# Mutating a nanobody against a bacterial carrier domain-containing protein

Target, a bacterial carrier domain-containing protein: MPDSEIEPLLDFIRRRLLKQNGVRVDADTPLFERRLIDSINILYLIGYVEKALGRRLTDDEIVMSNFRSARVIATTFLRG

Starting nanobody binder, numbered sequentially: QVQLAETGGGLVQPGGARTLSCAASESIDSLFFIGWYRQAPGKPRELVAEISHDGATRYGDSLKGRFTISRDNAANTVNLQMNNLAPEDTALYYCNAFQVGSGRNYDYWGQGTQVTVSS

This is the structural model for those sequences.
């Protein structure tokens, strides 16, 4: 929801997590349906959220529905 | 602001080995990623190796297991051991760090150190 948190998250995904295949990713792109993010990259994504929040996520927070797109991640965790 | 300083470049014979070191002005434990990229003339910059804040490592596809990245917390450096060097490894090697902040991220680059592999 807040665009100020989505832009840095999209930049992180585009530049550090994707395999450089020219795949376009926007705020609503499903991150796991086309193998854009593999299991190692999900750990990086969780780590990103934890660093941005300044706290650890709980097991209940670490569920695929909360990580399905950049917009969902930002609205769920990074309201700022 | 994080400053990164590379050392260890120079001329190496084919088949040789070399260790590059990157010293950081802040604790490397505070950086989300720290590692190495390289760029040969006329080619895009490519990932060589990096270490994440939780200790996981990644390597570029073209390295065939010849390079090893490690951190030295006592020296506050990240080191790249390069083995069995070949002319295609000739490039400017850059230290890179990525820092996650609140509301923005930071990307830091060193000046680069040249590695030249020749006969």
């Amino acid at each position: 929801m807040p665009d100020s948190e989505i832009e840095p998250l999209l930049d992180f995904i585009r530049r550090r997590l994707l395999k450089q295949n020219g795949v376009r990713v926007d705020a609503d792109t499903p991150l796991f349906e086309r193998r854009l993010i593999d299991s190692i990259n999900i750990l990086y994504l969780i780590g990103y959220v934890e660093k941005a929040l300044g706290r650890r996520l709980t097991d209940d927070e670490i569920v695929m529905s909360n990580f399905r797109s950049a917009r969902v991640i930002a609205t769920t965790f990074l309201r700022g | 602001q994080v400053q990164l300083a590379e050392t260890g470049g120079g001329l190496v014979q084919p088949g040789g080995a070399r260790t590059l070191s990157c010293a950081a002005s802040e604790s490397i434990d505070s950086l989300f990623f720290i590692g190495w990229y390289r760029q040969a003339p006329g080619k895009p910059r490519e990932l060589v190796a990096e270490i994440s804040h939780d200790g996981a490592t990644r390597y570029g596809d073209s390295l065939k297991g010849r390079f090893t990245i490690s951190r030295d917390n006592a020296a506050n450096t990240v080191n790249l051991q390069m083995n069995n060097l070949a002319p295609e490894d000739t490039a400017l090697y850059y230290c890179n760090a990525f820092q996650v902040g609140s509301g923005r991220n930071y990307d830091y680059w060193g000046q680069g150190t040249q590695v030249t592999v020749s006969s």

All structures and effects were computed from models, not measured by experiment.

## Candidate 1

The binder received glycine in place of Asp29 and Ser52, leucine in place of Asn105 and alanine in place of Asp107. Asp29 had no steady contact, Ser52 met target Tyr44, Asn105 hydrogen-bonded to Pro8's backbone and Tyr48, and Asp107 paired with Arg15 and Arg16.

The candidate ranked far worse and had no reliable pose, perhaps because it gave up polar anchors.

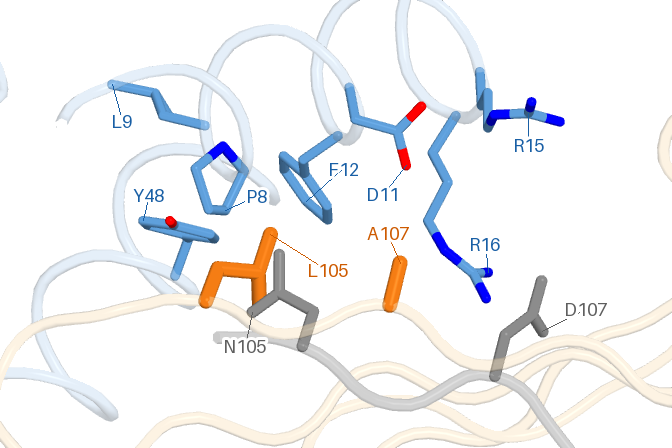
Leu105 and Ala107 near target Pro8, Arg15, Arg16 and Tyr48, with old side chains gray, new ones orange and the target blue. Dashes in these pictures mark polar contacts in a single prediction; only those that persist from model to model count as bonds in the text.

## Candidate 2

Tryptophan went in place of Asn96, which hydrogen-bonded to target Arg16, and serine in place of Phe98, which lay against Phe12 and Arg16.

These CDR3 mutations were predicted to impair binding greatly. No dependable pose emerged; crowding or lost aromatic packing could be responsible.

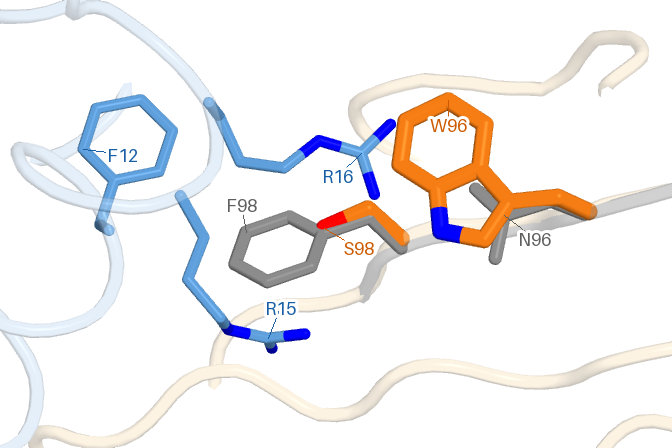
Trp96 and Ser98, overlaid on the earlier pose, near target Phe12 and Arg16.

## Candidate 3

This candidate had leucine in place of Phe32 and Phe33, glycine in place of Ala56 and methionine in place of Asn105. Both phenylalanines touched target Phe12 and Tyr44, Ala56 met Tyr44, and Asn105 bonded to Pro8 and Tyr48.

It was far inferior by the score. Its placement was uncertain, leaving the cause unresolved.

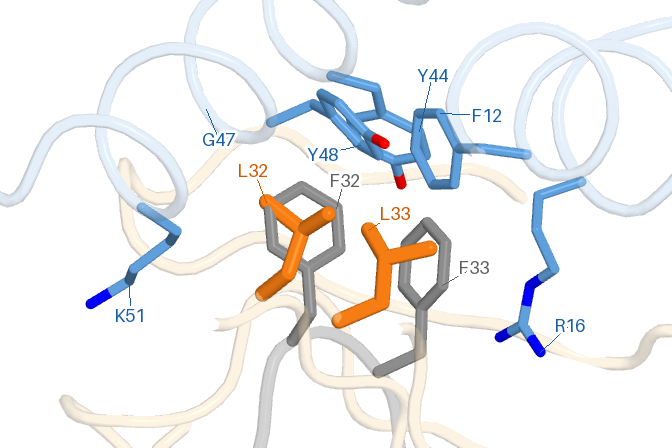
Leu32 and Leu33 near target Phe12, Tyr44 and Tyr48.

## Candidate 4

Leucine went in place of Phe32 and Ser102, and threonine in place of Ser52. Phe32 had contacted target Phe12, Tyr44, Gly47, Tyr48 and Lys51; Ser52 met Tyr44, and Ser102 grazed Ala52.

Predicted to bind far better, this became the best design so far. Leu32 kept those partners except Tyr44, which Thr52 touched and binder Glu50 now hydrogen-bonded to. Leu102 brushed target Glu5, and Asp29's backbone bonded to Lys51. The smaller Leu32 may have let the interface settle, though no mutation was isolated.

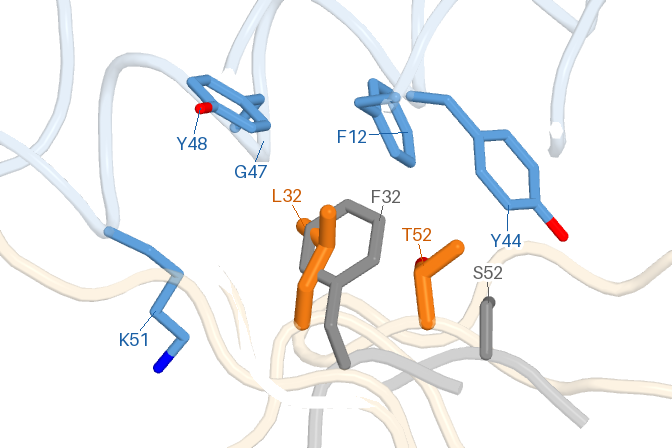
Leu32 and Thr52 near target Phe12, Tyr44 and Lys51.

## Candidate 5

Tyrosine went in place of His53, which rested on target Gly47 and Lys51, and serine in place of Arg104, which skimmed Pro8.

The candidate ranked about the same and was not kept. Tyr53 added a hydrogen bond to target Glu50 without evident net benefit; Ser104 remained peripheral.

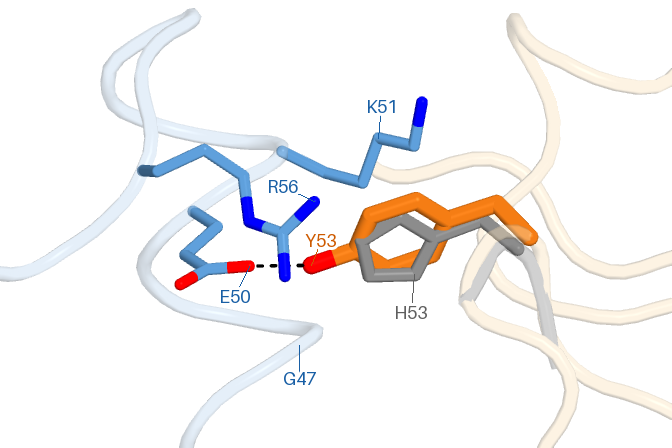
Tyr53 near target Gly47, Glu50 and Lys51.

## Candidate 6

The mutations were arginine in place of Leu31, glycine in place of Thr57, tryptophan in place of Phe98 and proline in place of Asp107. Leu31 and Thr57 grazed target Lys51 and Ile40, respectively; Phe98 touched Phe12 and Tyr48, and Asp107 paired with Arg15 and Arg16.

A much weaker binder was expected. No trustworthy pose was found, possibly reflecting lost salt bridges or distorted loops.

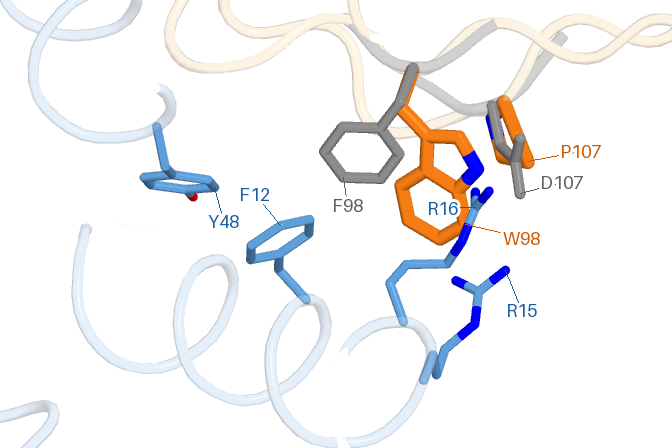
Trp98 and Pro107, overlaid on the earlier pose, near target Phe12, Arg15 and Arg16.

## Candidate 7

CDR3 received leucine in place of Phe98, isoleucine in place of Val100 and arginine in place of Gly101. Phe98 touched target Phe12 and Tyr48, Val100 met Tyr48, Lys51 and Ala52, and Gly101 lacked steady contacts.

The result ranked far worse. Ile100 kept valine's partners and Arg101 found none, while Leu98 and Asn105 stopped packing against Tyr48 and binder Tyr37 lost a hydrogen bond to Arg16. Leucine may fit less well than phenylalanine's flat ring.

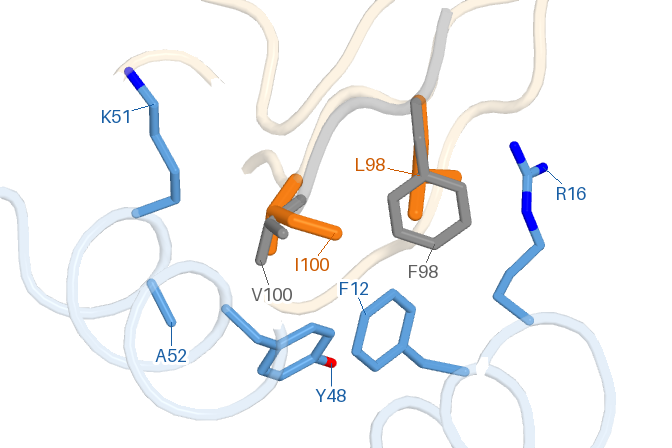
Leu98 and Ile100 near target Phe12, Tyr48 and Ala52.

## Candidate 8

Histidine went in place of Phe33, which contacted target Phe12, Arg16 and Tyr44, and tryptophan in place of Phe98, which contacted Phe12 and Tyr48.

Binding was predicted to be much worse. His33 retained Phe12 and Tyr44, while Trp98 traded Tyr48 for Arg15 and Arg16. Histidine may be too polar here, or tryptophan too bulky.

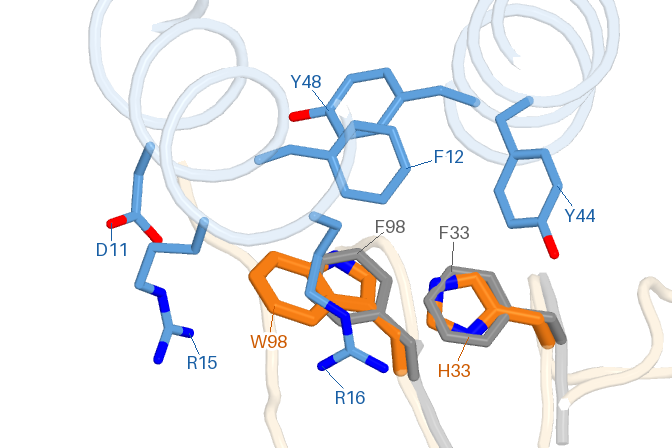
His33 and Trp98 near target Phe12, Arg16 and Tyr44.

## Candidate 9

Isoleucine went in place of Phe33, which touched target Phe12, Arg16 and Tyr44, and tyrosine in place of His53, beside Gly47 and Lys51.

This pair was superior by the score and was carried forward. Ile33 kept Phe12 and Tyr44, Tyr53 bonded to target Glu50, Ala56 reached Leu43, and Phe98 regained Arg16. Tyr53 brought no evident gain in candidate 5, so the compact, nonpolar Ile33 plausibly helped.

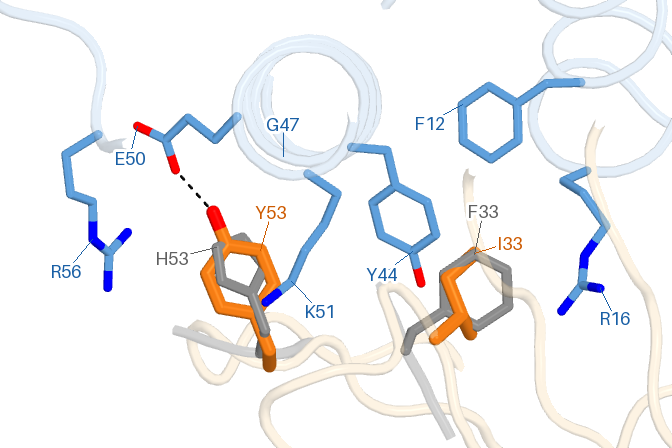
Ile33 and Tyr53 near target Phe12, Tyr44 and Glu50.

## Candidate 10

The binder took glutamate in place of Asp54, isoleucine in place of Ala56, leucine in place of Gly101 and phenylalanine in place of Gly103. Asp54 paired with target Arg56, Ala56 touched Leu43, Gly101 had no steady partner, and Gly103's backbone bonded to Glu5.

The mutations were predicted to improve binding, giving a new best design so far. Glu54 kept the salt bridge despite nearing target Glu50's like charge, Ile56 added Tyr44, and Leu101 brushed Ala52. Phe103 covered Glu5, Leu78 and Gly80, and Leu102 reached Leu78. Broader nonpolar packing probably outweighed Phe98's lost Tyr48 contact.

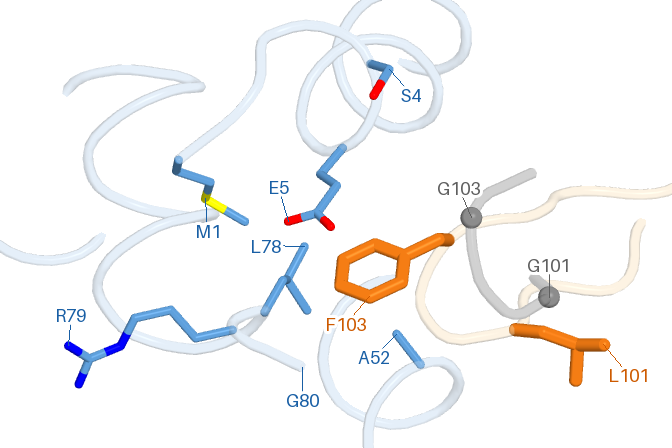
Leu101 and Phe103 near target Glu5, Ala52 and Leu78.

## Candidate 11

Aspartate went in place of both Ile33, which touched target Phe12 and Tyr44, and Arg58, which hydrogen-bonded to Arg16's backbone.

The candidate was far inferior by the score. Asp33 formed a salt bridge with Arg16, but Asp58 only grazed Lys19 and Tyr44. The new charge pair apparently could not repay the lost packing and backbone bond.

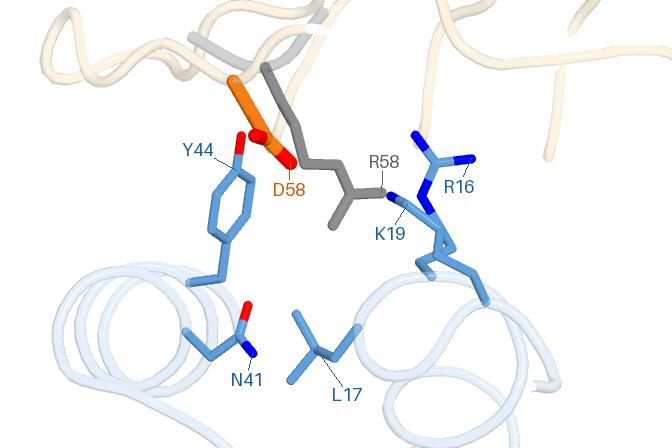
Asp58 near target Arg16, Lys19 and Tyr44.

## Candidate 12

Threonine went in place of Asp29, whose backbone bonded to target Lys51, and isoleucine in place of Val100, which met Tyr48, Lys51 and Ala52.

This ranked worse, although both positions kept their partners. Leu102 left Leu78, Phe103 traded Gly80 for Ala52, and Asn105 shifted its packing from Tyr48 to Pro8. The larger Ile100 may have nudged CDR3 aside.

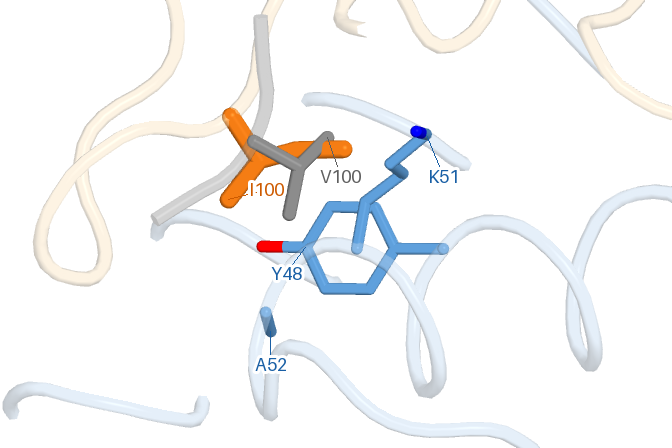
Ile100 near target Tyr48, Lys51 and Ala52.

## Candidate 13

Lysine went in place of Arg58, and leucine in place of Asn96, Val100 and Phe103. The first two hydrogen-bonded to target Arg16; Val100 touched Tyr48, Lys51 and Ala52, and Phe103 covered Glu5, Leu78 and Gly80.

The candidate was expected to be a far weaker binder. Leu100 kept its partners, but both Arg16 bonds vanished, Leu103 retained only Glu5, and Asn105 left Tyr48. These losses probably added up.

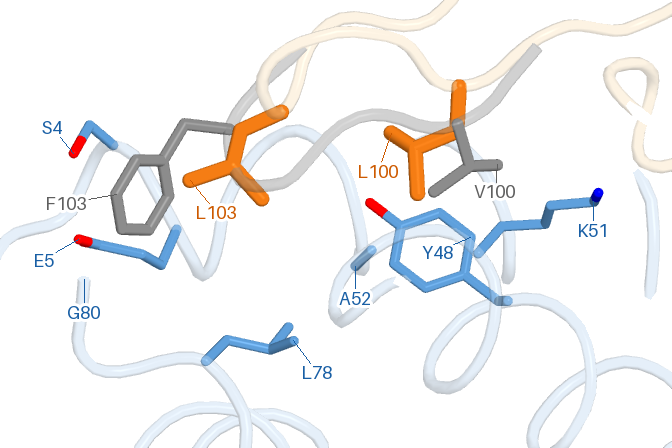
Leu100 and Leu103 near target Glu5, Tyr48 and Leu78.

## Candidate 14

This candidate carried phenylalanine in place of Leu32, glutamine in place of Tyr53, asparagine in place of Arg58 and tyrosine in place of Phe98. Leu32 and Tyr53 rested on target Gly47 and Lys51, Arg58 bonded to Arg16, and Phe98 touched Phe12 and Arg16.

It was predicted to bind far worse. Without a credible pose, the cause stayed unclear.

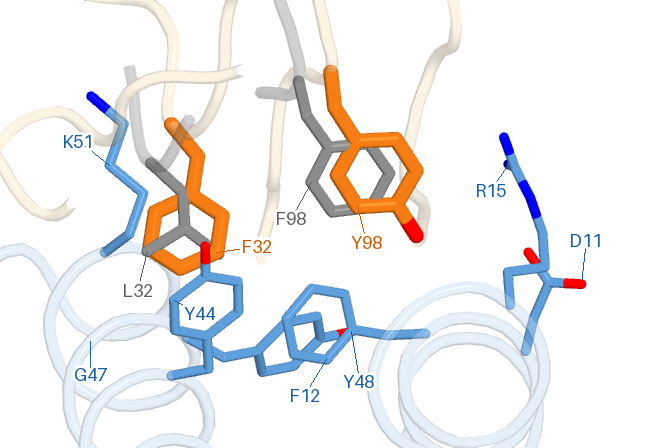
Phe32 and Tyr98 near target Phe12 and Tyr48.

## Candidate 15

Glycine went in place of Asp29, aspartate in place of Leu32, glutamate in place of Arg58 and asparagine in place of Asp107. Asp29 bonded to target Lys51, Leu32 lay against Phe12, Gly47, Tyr48 and Lys51, and Arg58 and Asp107 held Arg16.

The combination ranked far worse, with no convincing pose. Burying a charge at position 32 while disturbing the Arg16 contacts was probably costly.

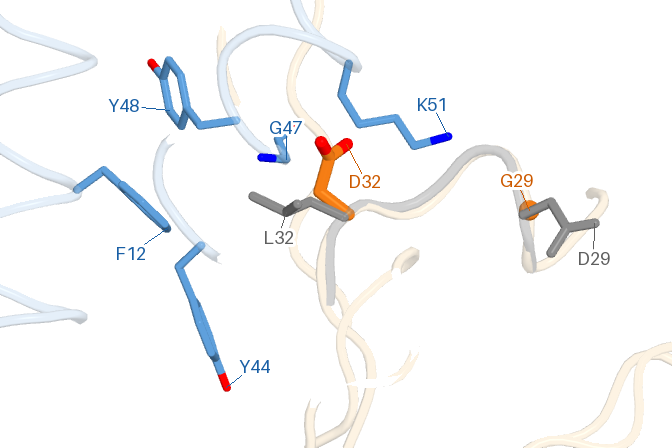
Gly29 and Asp32, overlaid on the earlier pose, near target Phe12, Tyr48 and Lys51.

## Candidate 16

Leucine went in place of Ile56, and methionine in place of Arg58 and Leu102. Ile56 touched target Leu43 and Tyr44, Arg58 bonded to Arg16's backbone, and Leu102 met Leu78.

The mutations were predicted to impair binding. Leu56 added Ile40 and Met58 lay against Tyr44, but the backbone bond disappeared and Met102 had no steady partner. The extra packing seemingly did not compensate.

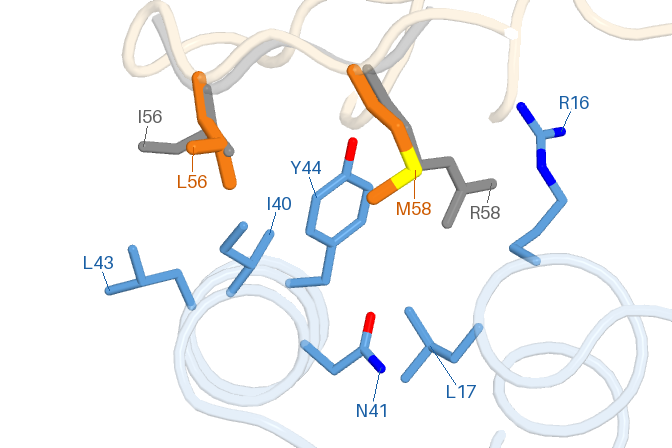
Leu56 and Met58 near target Arg16, Ile40 and Tyr44.

## What the predictions favor

Candidate 10, which also carried the mutations of candidates 4 and 9, was best overall and ranked far better than the start.

Final sequence: QVQLAETGGGLVQPGGARTLSCAASESIDSLLIIGWYRQAPGKPRELVAEITYEGITRYGDSLKGRFTISRDNAANTVNLQMNNLAPEDTALYYCNAFQVLLFRNYDYWGQGTQVTVSS

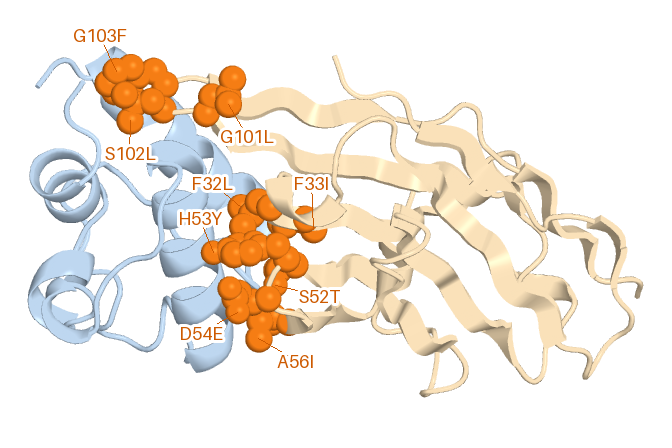
The final complex, with the target pale blue, the binder pale orange and mutated side chains as orange spheres.

The predictions favor a nonpolar core over the target's helices: binder Leu32, Ile33 and Phe98 against Phe12, Thr52 and Ile56 against Tyr44, and a compact Val100 against Tyr48. At the edges, they favor Tyr53 over Gly47, an acid at position 54 for target Arg56, and large hydrophobic side chains at 102 and 103 for Leu78.

They also favor keeping binder Glu50, Arg58, Asn96 and Asp107 around target Arg16, and Asn105 bonded to Pro8 and Tyr48. Although mutations were always tested in groups, the results argue against polar or charged side chains at 32 and 33, enlarging Val100, and replacing Arg58 or Phe98.